How does an antibody hold on to a surface where acidic and basic side chains lie close beside small hydrophobic patches? Charged groups pay a price for leaving water, so a binder must offer partners to those it covers while fitting the nonpolar parts between them. The target is a polymerase beta nucleotidyltransferase domain-containing protein from Myxococcia, and the site takes in two helices, a short strand and the adjoining loops.

The target sequence is: MDLEPARDRILREVSAVAVIYLFGSAARDDLHASSDVDLAFLADRPLDPVARFALQERIAGDLHRDVDLVDLRTASTVMRVQVIVGGQILFERDPAERALFEASALGAYARLNEARRDILEDVRRSGRVHG

The starting antibody Fv is: VH: EVQLQQSGPELVQPGASVKISCKTSGYPFTDSSIHWVKQSHGKSLEWIGGIFPAIGETSYKQSFKDKATLTVDKSSSTAYMELNSLTSEDSAVYYCATTYFDYWGQGTLVTVSA VL: DILLTQSPAILSVSPGERVSFSCRASQSVYSNLHWFQQRINGSPRLLIEYTTRLASGIPSRFSGSGSGTDFTLTINSVESEDIADYYCQQQLSYPKTFGSGTKLEIK

Predicted starting complex, target first:
Amino acid sequence: MDLEPARDRILREVSAVAVIYLFGSAARDDLHASSDVDLAFLADRPLDPVARFALQERIAGDLHRDVDLVDLRTASTVMRVQVIVGGQILFERDPAERALFEASALGAYARLNEARRDILEDVRRSGRVHG
Amino acid sequence: EVQLQQSGPELVQPGASVKISCKTSGYPFTDSSIHWVKQSHGKSLEWIGGIFPAIGETSYKQSFKDKATLTVDKSSSTAYMELNSLTSEDSAVYYCATTYFDYWGQGTLVTVSA
Amino acid sequence: DILLTQSPAILSVSPGERVSFSCRASQSVYSNLHWFQQRINGSPRLLIEYTTRLASGIPSRFSGSGSGTDFTLTINSVESEDIADYYCQQQLSYPKTFGSGTKLEIK
């Protein structure tokens, strides 16, 4: 699949783009005719959610497929890690800037997993599950 | 307020080295890169390279890879550029700037005597 | 490397006139085109980022336009304090590159 139209549109419509990723099934070469295209971008500032949705729909038109477009500036820690671990880079403004973003996201994820372990240890020690 | 304060002018002989400092204040030092820019007399601005203090990574314009070395001292929020094997073509004003070039140092004049 | 070509090299205008500076990129930089002012003996000063966004503290007489490869900086009514060199810059890709500059003279 040619993803240049999607990359080009993101770069035209989003100011100050640092990185663009392809992730999900398309990044793993598991594309089927019904598969969504999962794209993510990092910009210096978050994109207005209405503008992000409108951009997503225009890219879907360009690719003739359903598109999920993720703004990494506002994405959850888990989503950021899913993108950077499983994704392919379609554009990077600065490889060092990208490396810093990825290191920060992985560090935050490690801290989240430590908090989850503490919660699971507390449940195991108490013998109860709290809702 | 964000400030970048550079070291003073240098008069050096050909073949020598010089190390220029760029002391920053008014922002978290590790949150941005520091870029270095050369301006020869009567010429345009030329990007030399940049450094990301948090991870110590650098990027250089190819023509400067063997000329310039960028380092940082996180404890003093100071970036450095060392220029080696100086020639008259290295005579210029050198600037440091933040990630998006929105804040600049005052410039450091380097003069390589003939 | 992305080459930025500025024209003309020198603009000479009277106070109050509208002036435009041209910058052309050797390939598309999308909106990643920035403008700087440098007065004599001064450091470069950011005027416009990402083609149209006025930097903090910059007077509204400055504006930017363009996209892709062709960009324009405009001063709606030139003031004597605007005597300076003006540079365009792309930050899309490494190496970051600057145009050759346009000198603004006031008659």

Antibody residues are marked heavy or light and numbered sequentially along each chain, and all other residues are the target's. Every structure and change in binding described here is a computed prediction, with no measurement to confirm it.

How does heavy Phe52Tyr change binding, given that this CDR-H2 phenylalanine rests against Ala96? It is predicted to erode binding, and the starting design stays. The tyrosine keeps Ala96 and also reaches Leu100, so the contacts alone do not explain the loss. One possibility is that its hydroxyl, which makes no hydrogen bond to the target in this pose, costs more than it returns.

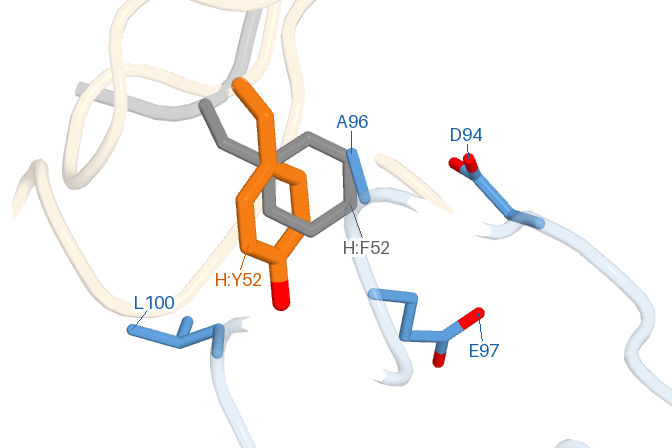
Heavy Phe52Tyr near Asp94, Ala96, Glu97 and Leu100, with the old side chain gray, the new one orange and target residues blue. Throughout, dashed lines are the polar contacts of just the one model drawn; the description keeps to bonds found in a majority of the models.

What happens to the favourability of binding with heavy Ile55Leu, which replaces a side chain lying against Ala99? In the prediction it drops sharply, and the replacement is discarded. The antibody can no longer be placed reliably on the target. Since the two residues are equally large and similarly hydrophobic, the position of the branch probably matters, either for fitting the helix or for shaping the loop.

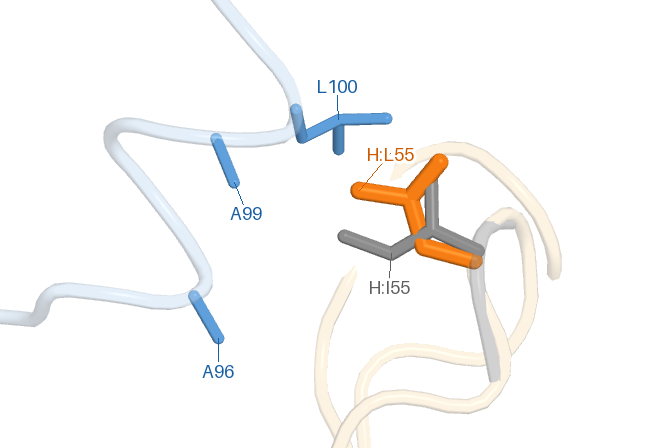
Heavy Ile55Leu, laid onto the earlier pose, with Ala96, Ala99 and Leu100.

Does binding rise after light Tyr94Thr, where the CDR-L3 tyrosine hydrogen-bonds to Asp94 and leans on Asp94 and Pro95? Yes, predicted binding rises, and this becomes the best design so far. The threonine still touches Asp94, and its backbone now hydrogen-bonds to the backbone of Arg93. Heavy Ser59 gains a hydrogen bond to Asp94 and heavy Glu57 settles against Ala96 and Ala99, although light Tyr50 loses its bond to Arg93. Removing the bulky ring seems to let the two main chains draw together.

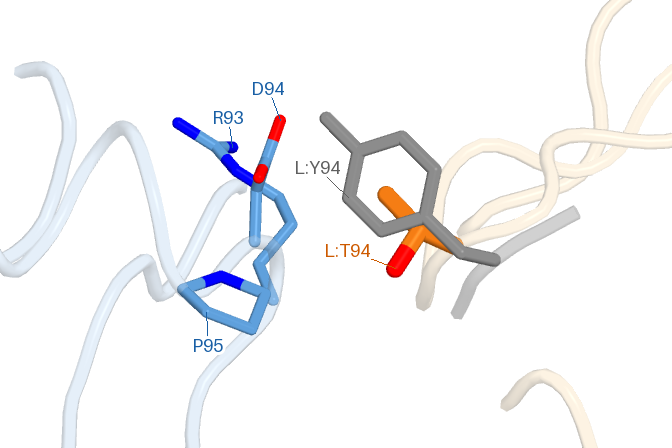
Light Tyr94Thr with Arg93, Asp94 and Pro95.

What does heavy Ser59Ala do to binding, now that the serine hydrogen-bonds to Asp94? It is expected to weaken binding greatly, so the serine stays. No dependable pose emerges. Alanine lacks only the hydroxyl, which suggests that the partly covered carboxylate of Asp94 needs this donor.

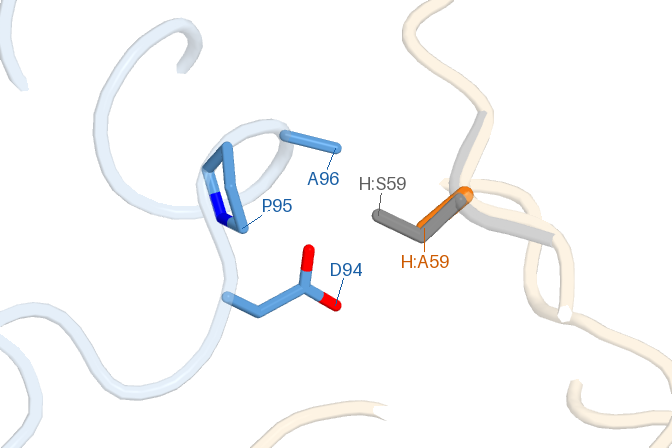
Heavy Ser59Ala, laid onto the earlier pose, with Asp94, Pro95 and Ala96.

Is binding more or less favourable with light Ser93Asp, at a serine that only grazes Arg93? It is computed to be far less favourable, and the serine is retained. The arrangement of the complex becomes uncertain. An aspartate could in principle pair with the arginine, but Glu92 and Asp94 flank that residue, and another negative charge may be unwelcome among them.

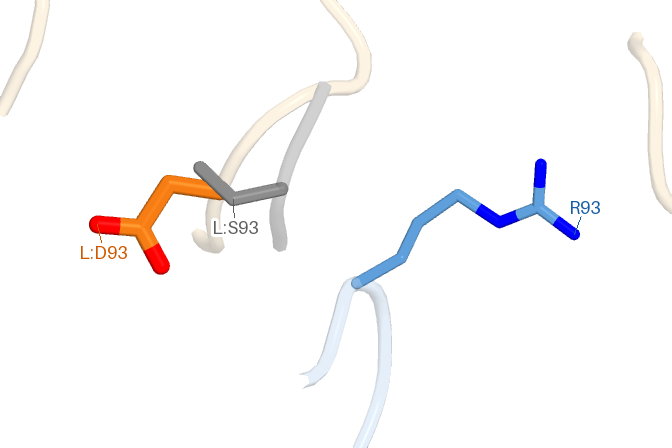
Light Ser93Asp with Arg93.

Does binding rise after light Asn32Lys, at a CDR-L1 position with no lasting hold on the target? Yes, it rises markedly in the prediction, and the lysine is carried forward. It hydrogen-bonds to the backbone of Leu11, Val14 and Ser15 and lies against Ser15, which light Tyr50 now touches too. Here a target helix gives way to a loop, and such places typically leave carbonyl oxygens exposed. Lysine probably has the reach, which asparagine lacks, to set a positive charge among them.

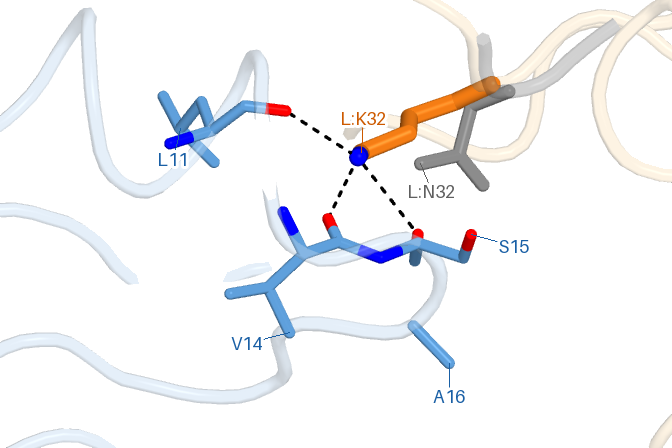
Light Asn32Lys with Leu11, Val14, Ser15 and Ala16.

How does binding respond to heavy Glu57Val together with light Lys32Ala/Gln91Ser/Thr94Arg? Beforehand, heavy Glu57 covers Ala96 and Ala99, light Lys32 holds the backbone around Val14, light Gln91 brushes Arg93, and light Thr94 meets Arg93 and Asp94. Predicted binding suffers badly, and all four replacements are dropped. No trustworthy pose is found. Losing the lysine's hydrogen bonds is a plausible cause, as is putting a long cation near Arg93, but the effects cannot be separated.

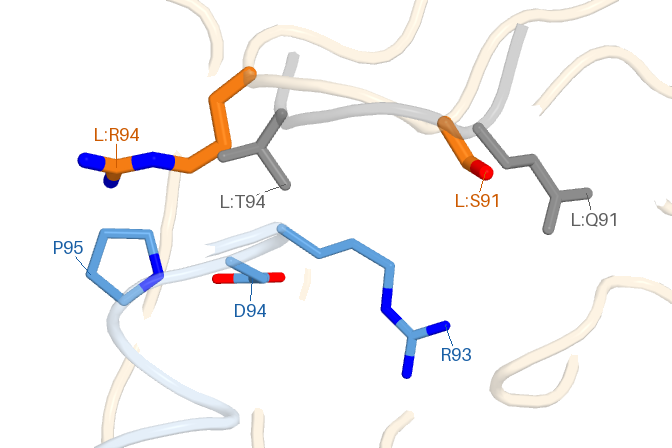
Light Gln91Ser/Thr94Arg with Arg93, Asp94 and Pro95.

How is the favourability of binding affected by light Thr94Ile, where the threonine touches Asp94 and pairs its backbone with that of Arg93? It is essentially unchanged in the calculation, so threonine remains. Isoleucine preserves both interactions and adds contact with Pro95. The hydroxyl therefore looks dispensable at this stage, and what the two residues share, a compact side chain branched at the beta carbon, may be what suits the position.

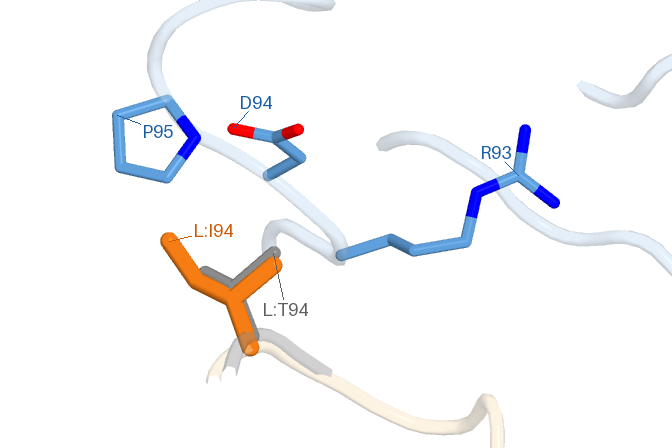
Light Thr94Ile with Arg93, Asp94 and Pro95.

Does binding rise after heavy Ala54Pro, at an alanine that just skims Leu100? No, it is predicted to fall steeply, and alanine stays. The proline makes no persistent contact. Light Ser93 moves against Arg93, but heavy Phe52 loses its contacts with Ala96, Glu97 and Leu100. Proline restricts the backbone and may distort CDR-H2 enough to pull that ring off the helix.

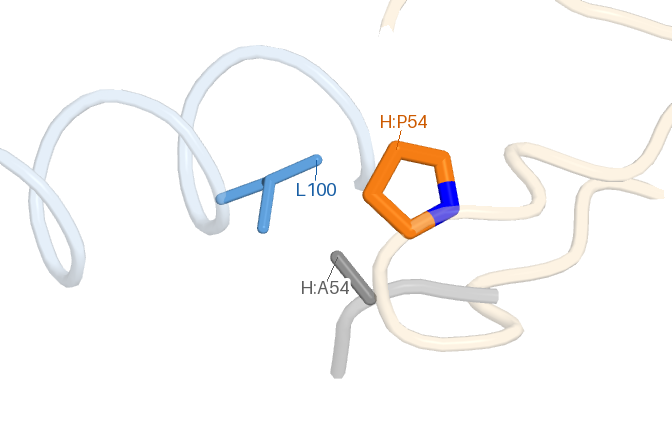
Heavy Ala54Pro with Leu100.

What do heavy Glu57Trp/Ser59Arg/Tyr100His and light Tyr30Trp do to binding? In the best design so far, heavy Glu57 sits on Ala96 and Ala99, heavy Ser59 bonds to Asp94, and heavy Tyr100 bonds to Asp44. Light Tyr30 bonds to Asp8 while lying across Asp8, Leu11 and Arg12. The combination is modelled to erode binding severely, and it is not kept. The antibody has no well-defined placement. Three positions gain bulk, so crowding is conceivable, and the loss of the serine has already proved costly by itself.

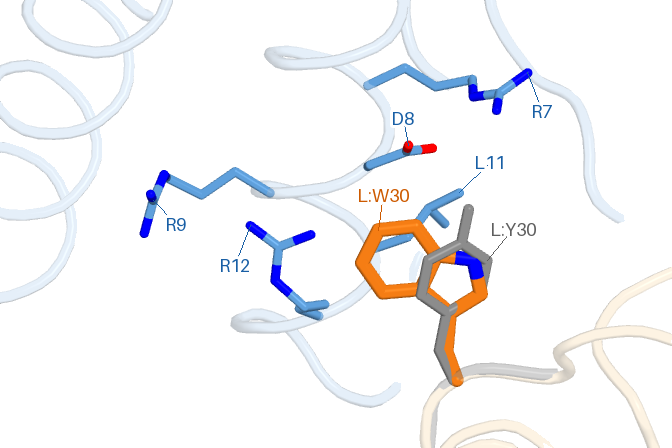
Light Tyr30Trp, laid onto the earlier pose, with Arg7, Asp8, Leu11 and Arg12.

How favourable is binding with heavy Phe52Tyr/Glu57Ile and light Ser93Val/Lys96Tyr? Heavy Phe52 now touches Asp94, Ala96, Glu97 and Leu100, and heavy Glu57 touches Ala96 and Ala99. Light Ser93 merely brushes Glu92 and Arg93, and light Lys96 has no regular partner. Predicted favourability goes up, and all four replacements enter the best design so far.

Heavy Tyr52 keeps the ring's contacts and adds a hydrogen bond to Asp94, while heavy Ile57 rests on Ala96. Light Val93 meets Phe91, light Tyr96 lies against Arg93, and light Thr94 gains a further bond to the Arg93 backbone. Heavy Tyr100 loses its bond to Asp44. Trading two charges for uncharged packing surfaces may help, and the Tyr52 hydroxyl has the partner it lacked earlier, but no single replacement can be credited.

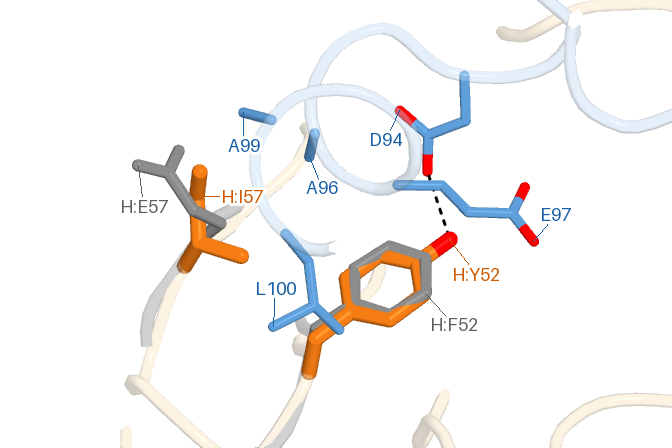
Heavy Phe52Tyr/Glu57Ile with Asp94, Ala96, Glu97, Ala99 and Leu100.

Does binding rise after light Lys32Ser/Tyr50Arg/Leu92Val/Val93Thr? Going in, light Lys32 bonds to the backbone of Leu11, Val14 and Ser15, light Tyr50 covers Ser15 and Ala16, and light Leu92 and Val93 both touch Phe91. No, computed binding falls a long way, and the set is discarded. The antibody shifts on the target, with light Ser32 making no stable contact and light Arg50 bonding to the Arg12 backbone and touching Glu13. Light Val92 and Thr93 stay on Phe91, and the threonine also meets Arg93. The arginine may be a poor substitute for the lost lysine, though the other replacements could contribute.

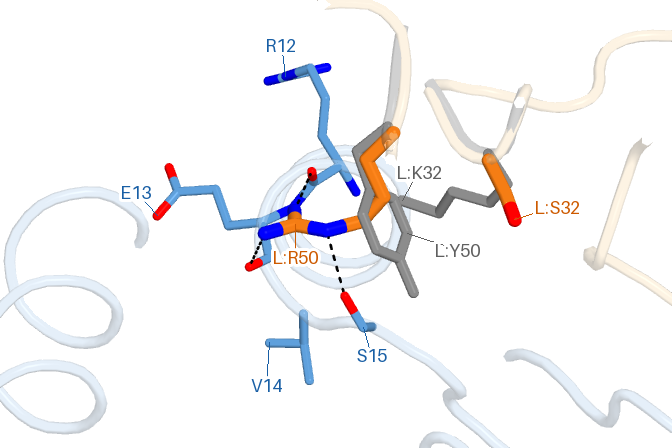
Light Lys32Ser/Tyr50Arg, with the old binder laid onto the new pose, near Arg12, Glu13, Val14 and Ser15.

How does heavy Tyr100Ala change binding, when this CDR-H3 ring lies against Asp44? It leaves predicted binding about as it is, and the tyrosine is retained. Alanine has no consistent contact with the target, so the ring's packing on Asp44 apparently contributes little.

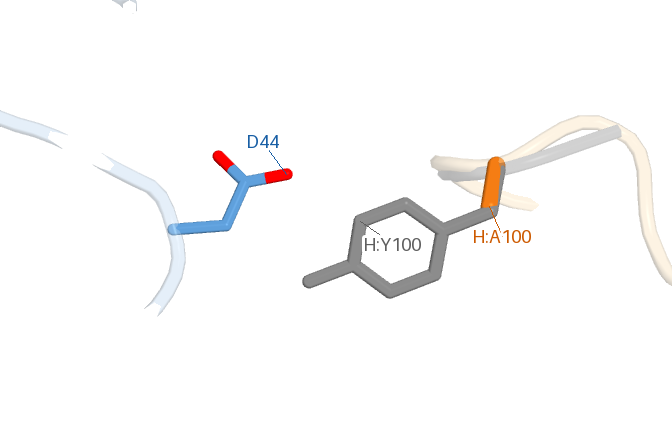
Heavy Tyr100Ala with Asp44.

What becomes of the favourability of binding with light Tyr30Leu, where the tyrosine hydrogen-bonds to Asp8 and spreads over Asp8, Leu11 and Arg12? It is predicted to go down sharply, so the tyrosine stays. Leucine touches only Leu11, and light Lys32 loses its packing on Ser15, although heavy Tyr100 regains its bond to Asp44. This helix face seems to need both a broad ring and a polar tip, and leucine offers neither.

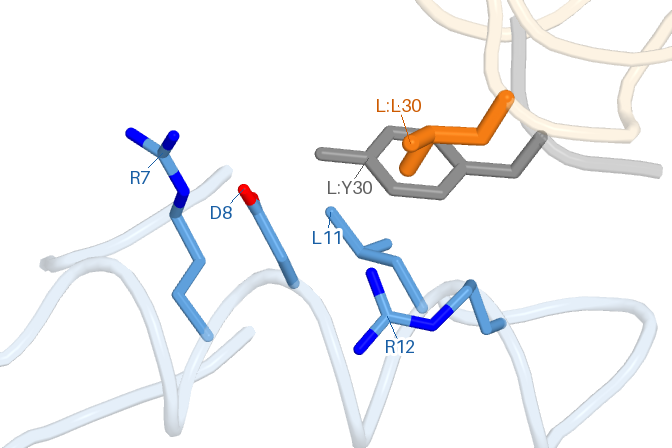
Light Tyr30Leu with Arg7, Asp8, Leu11 and Arg12.

The best design overall carries heavy Phe52Tyr/Glu57Ile and light Asn32Lys/Ser93Val/Tyr94Thr/Lys96Tyr. It is predicted to bind far better than the starting antibody, through a confidently modelled interface.

Its sequence is: VH: EVQLQQSGPELVQPGASVKISCKTSGYPFTDSSIHWVKQSHGKSLEWIGGIYPAIGITSYKQSFKDKATLTVDKSSSTAYMELNSLTSEDSAVYYCATTYFDYWGQGTLVTVSA VL: DILLTQSPAILSVSPGERVSFSCRASQSVYSKLHWFQQRINGSPRLLIEYTTRLASGIPSRFSGSGSGTDFTLTINSVESEDIADYYCQQQLVTPYTFGSGTKLEIK

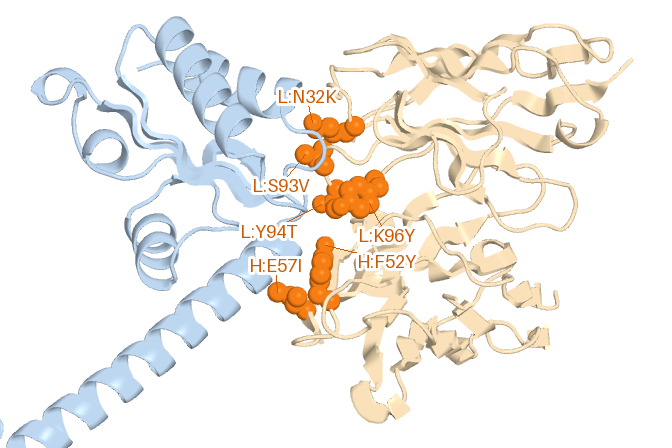
The whole final complex, with the target pale blue, the antibody pale orange and the side chains that differ from the start as orange spheres.

So what does this target want from a binder? On the helix bearing Asp8, Leu11 and Arg12, the predictions favor a tyrosine at light 30, with a lysine at light 32 to bond to the backbone where that helix ends. Around Arg93 and Asp94, they favor a compact threonine or isoleucine at light 94, which permits backbone pairing, and a serine hydroxyl at heavy 59. Against the helix from Ala96 to Leu100, they favor isoleucine at heavy 55 and an aromatic ring at heavy 52, where tyrosine appears to suit only if its hydroxyl finds Asp94. Isoleucine at heavy 57, valine at light 93 and tyrosine at light 96 are supported only as a group with that tyrosine, while the ring at heavy 100 looks optional.

The predictions argue against an acid at light 93, proline at heavy 54, leucine at heavy 55 or light 30, and any replacement that takes away the side-chain hydrogen bonds of heavy Ser59 or light Lys32.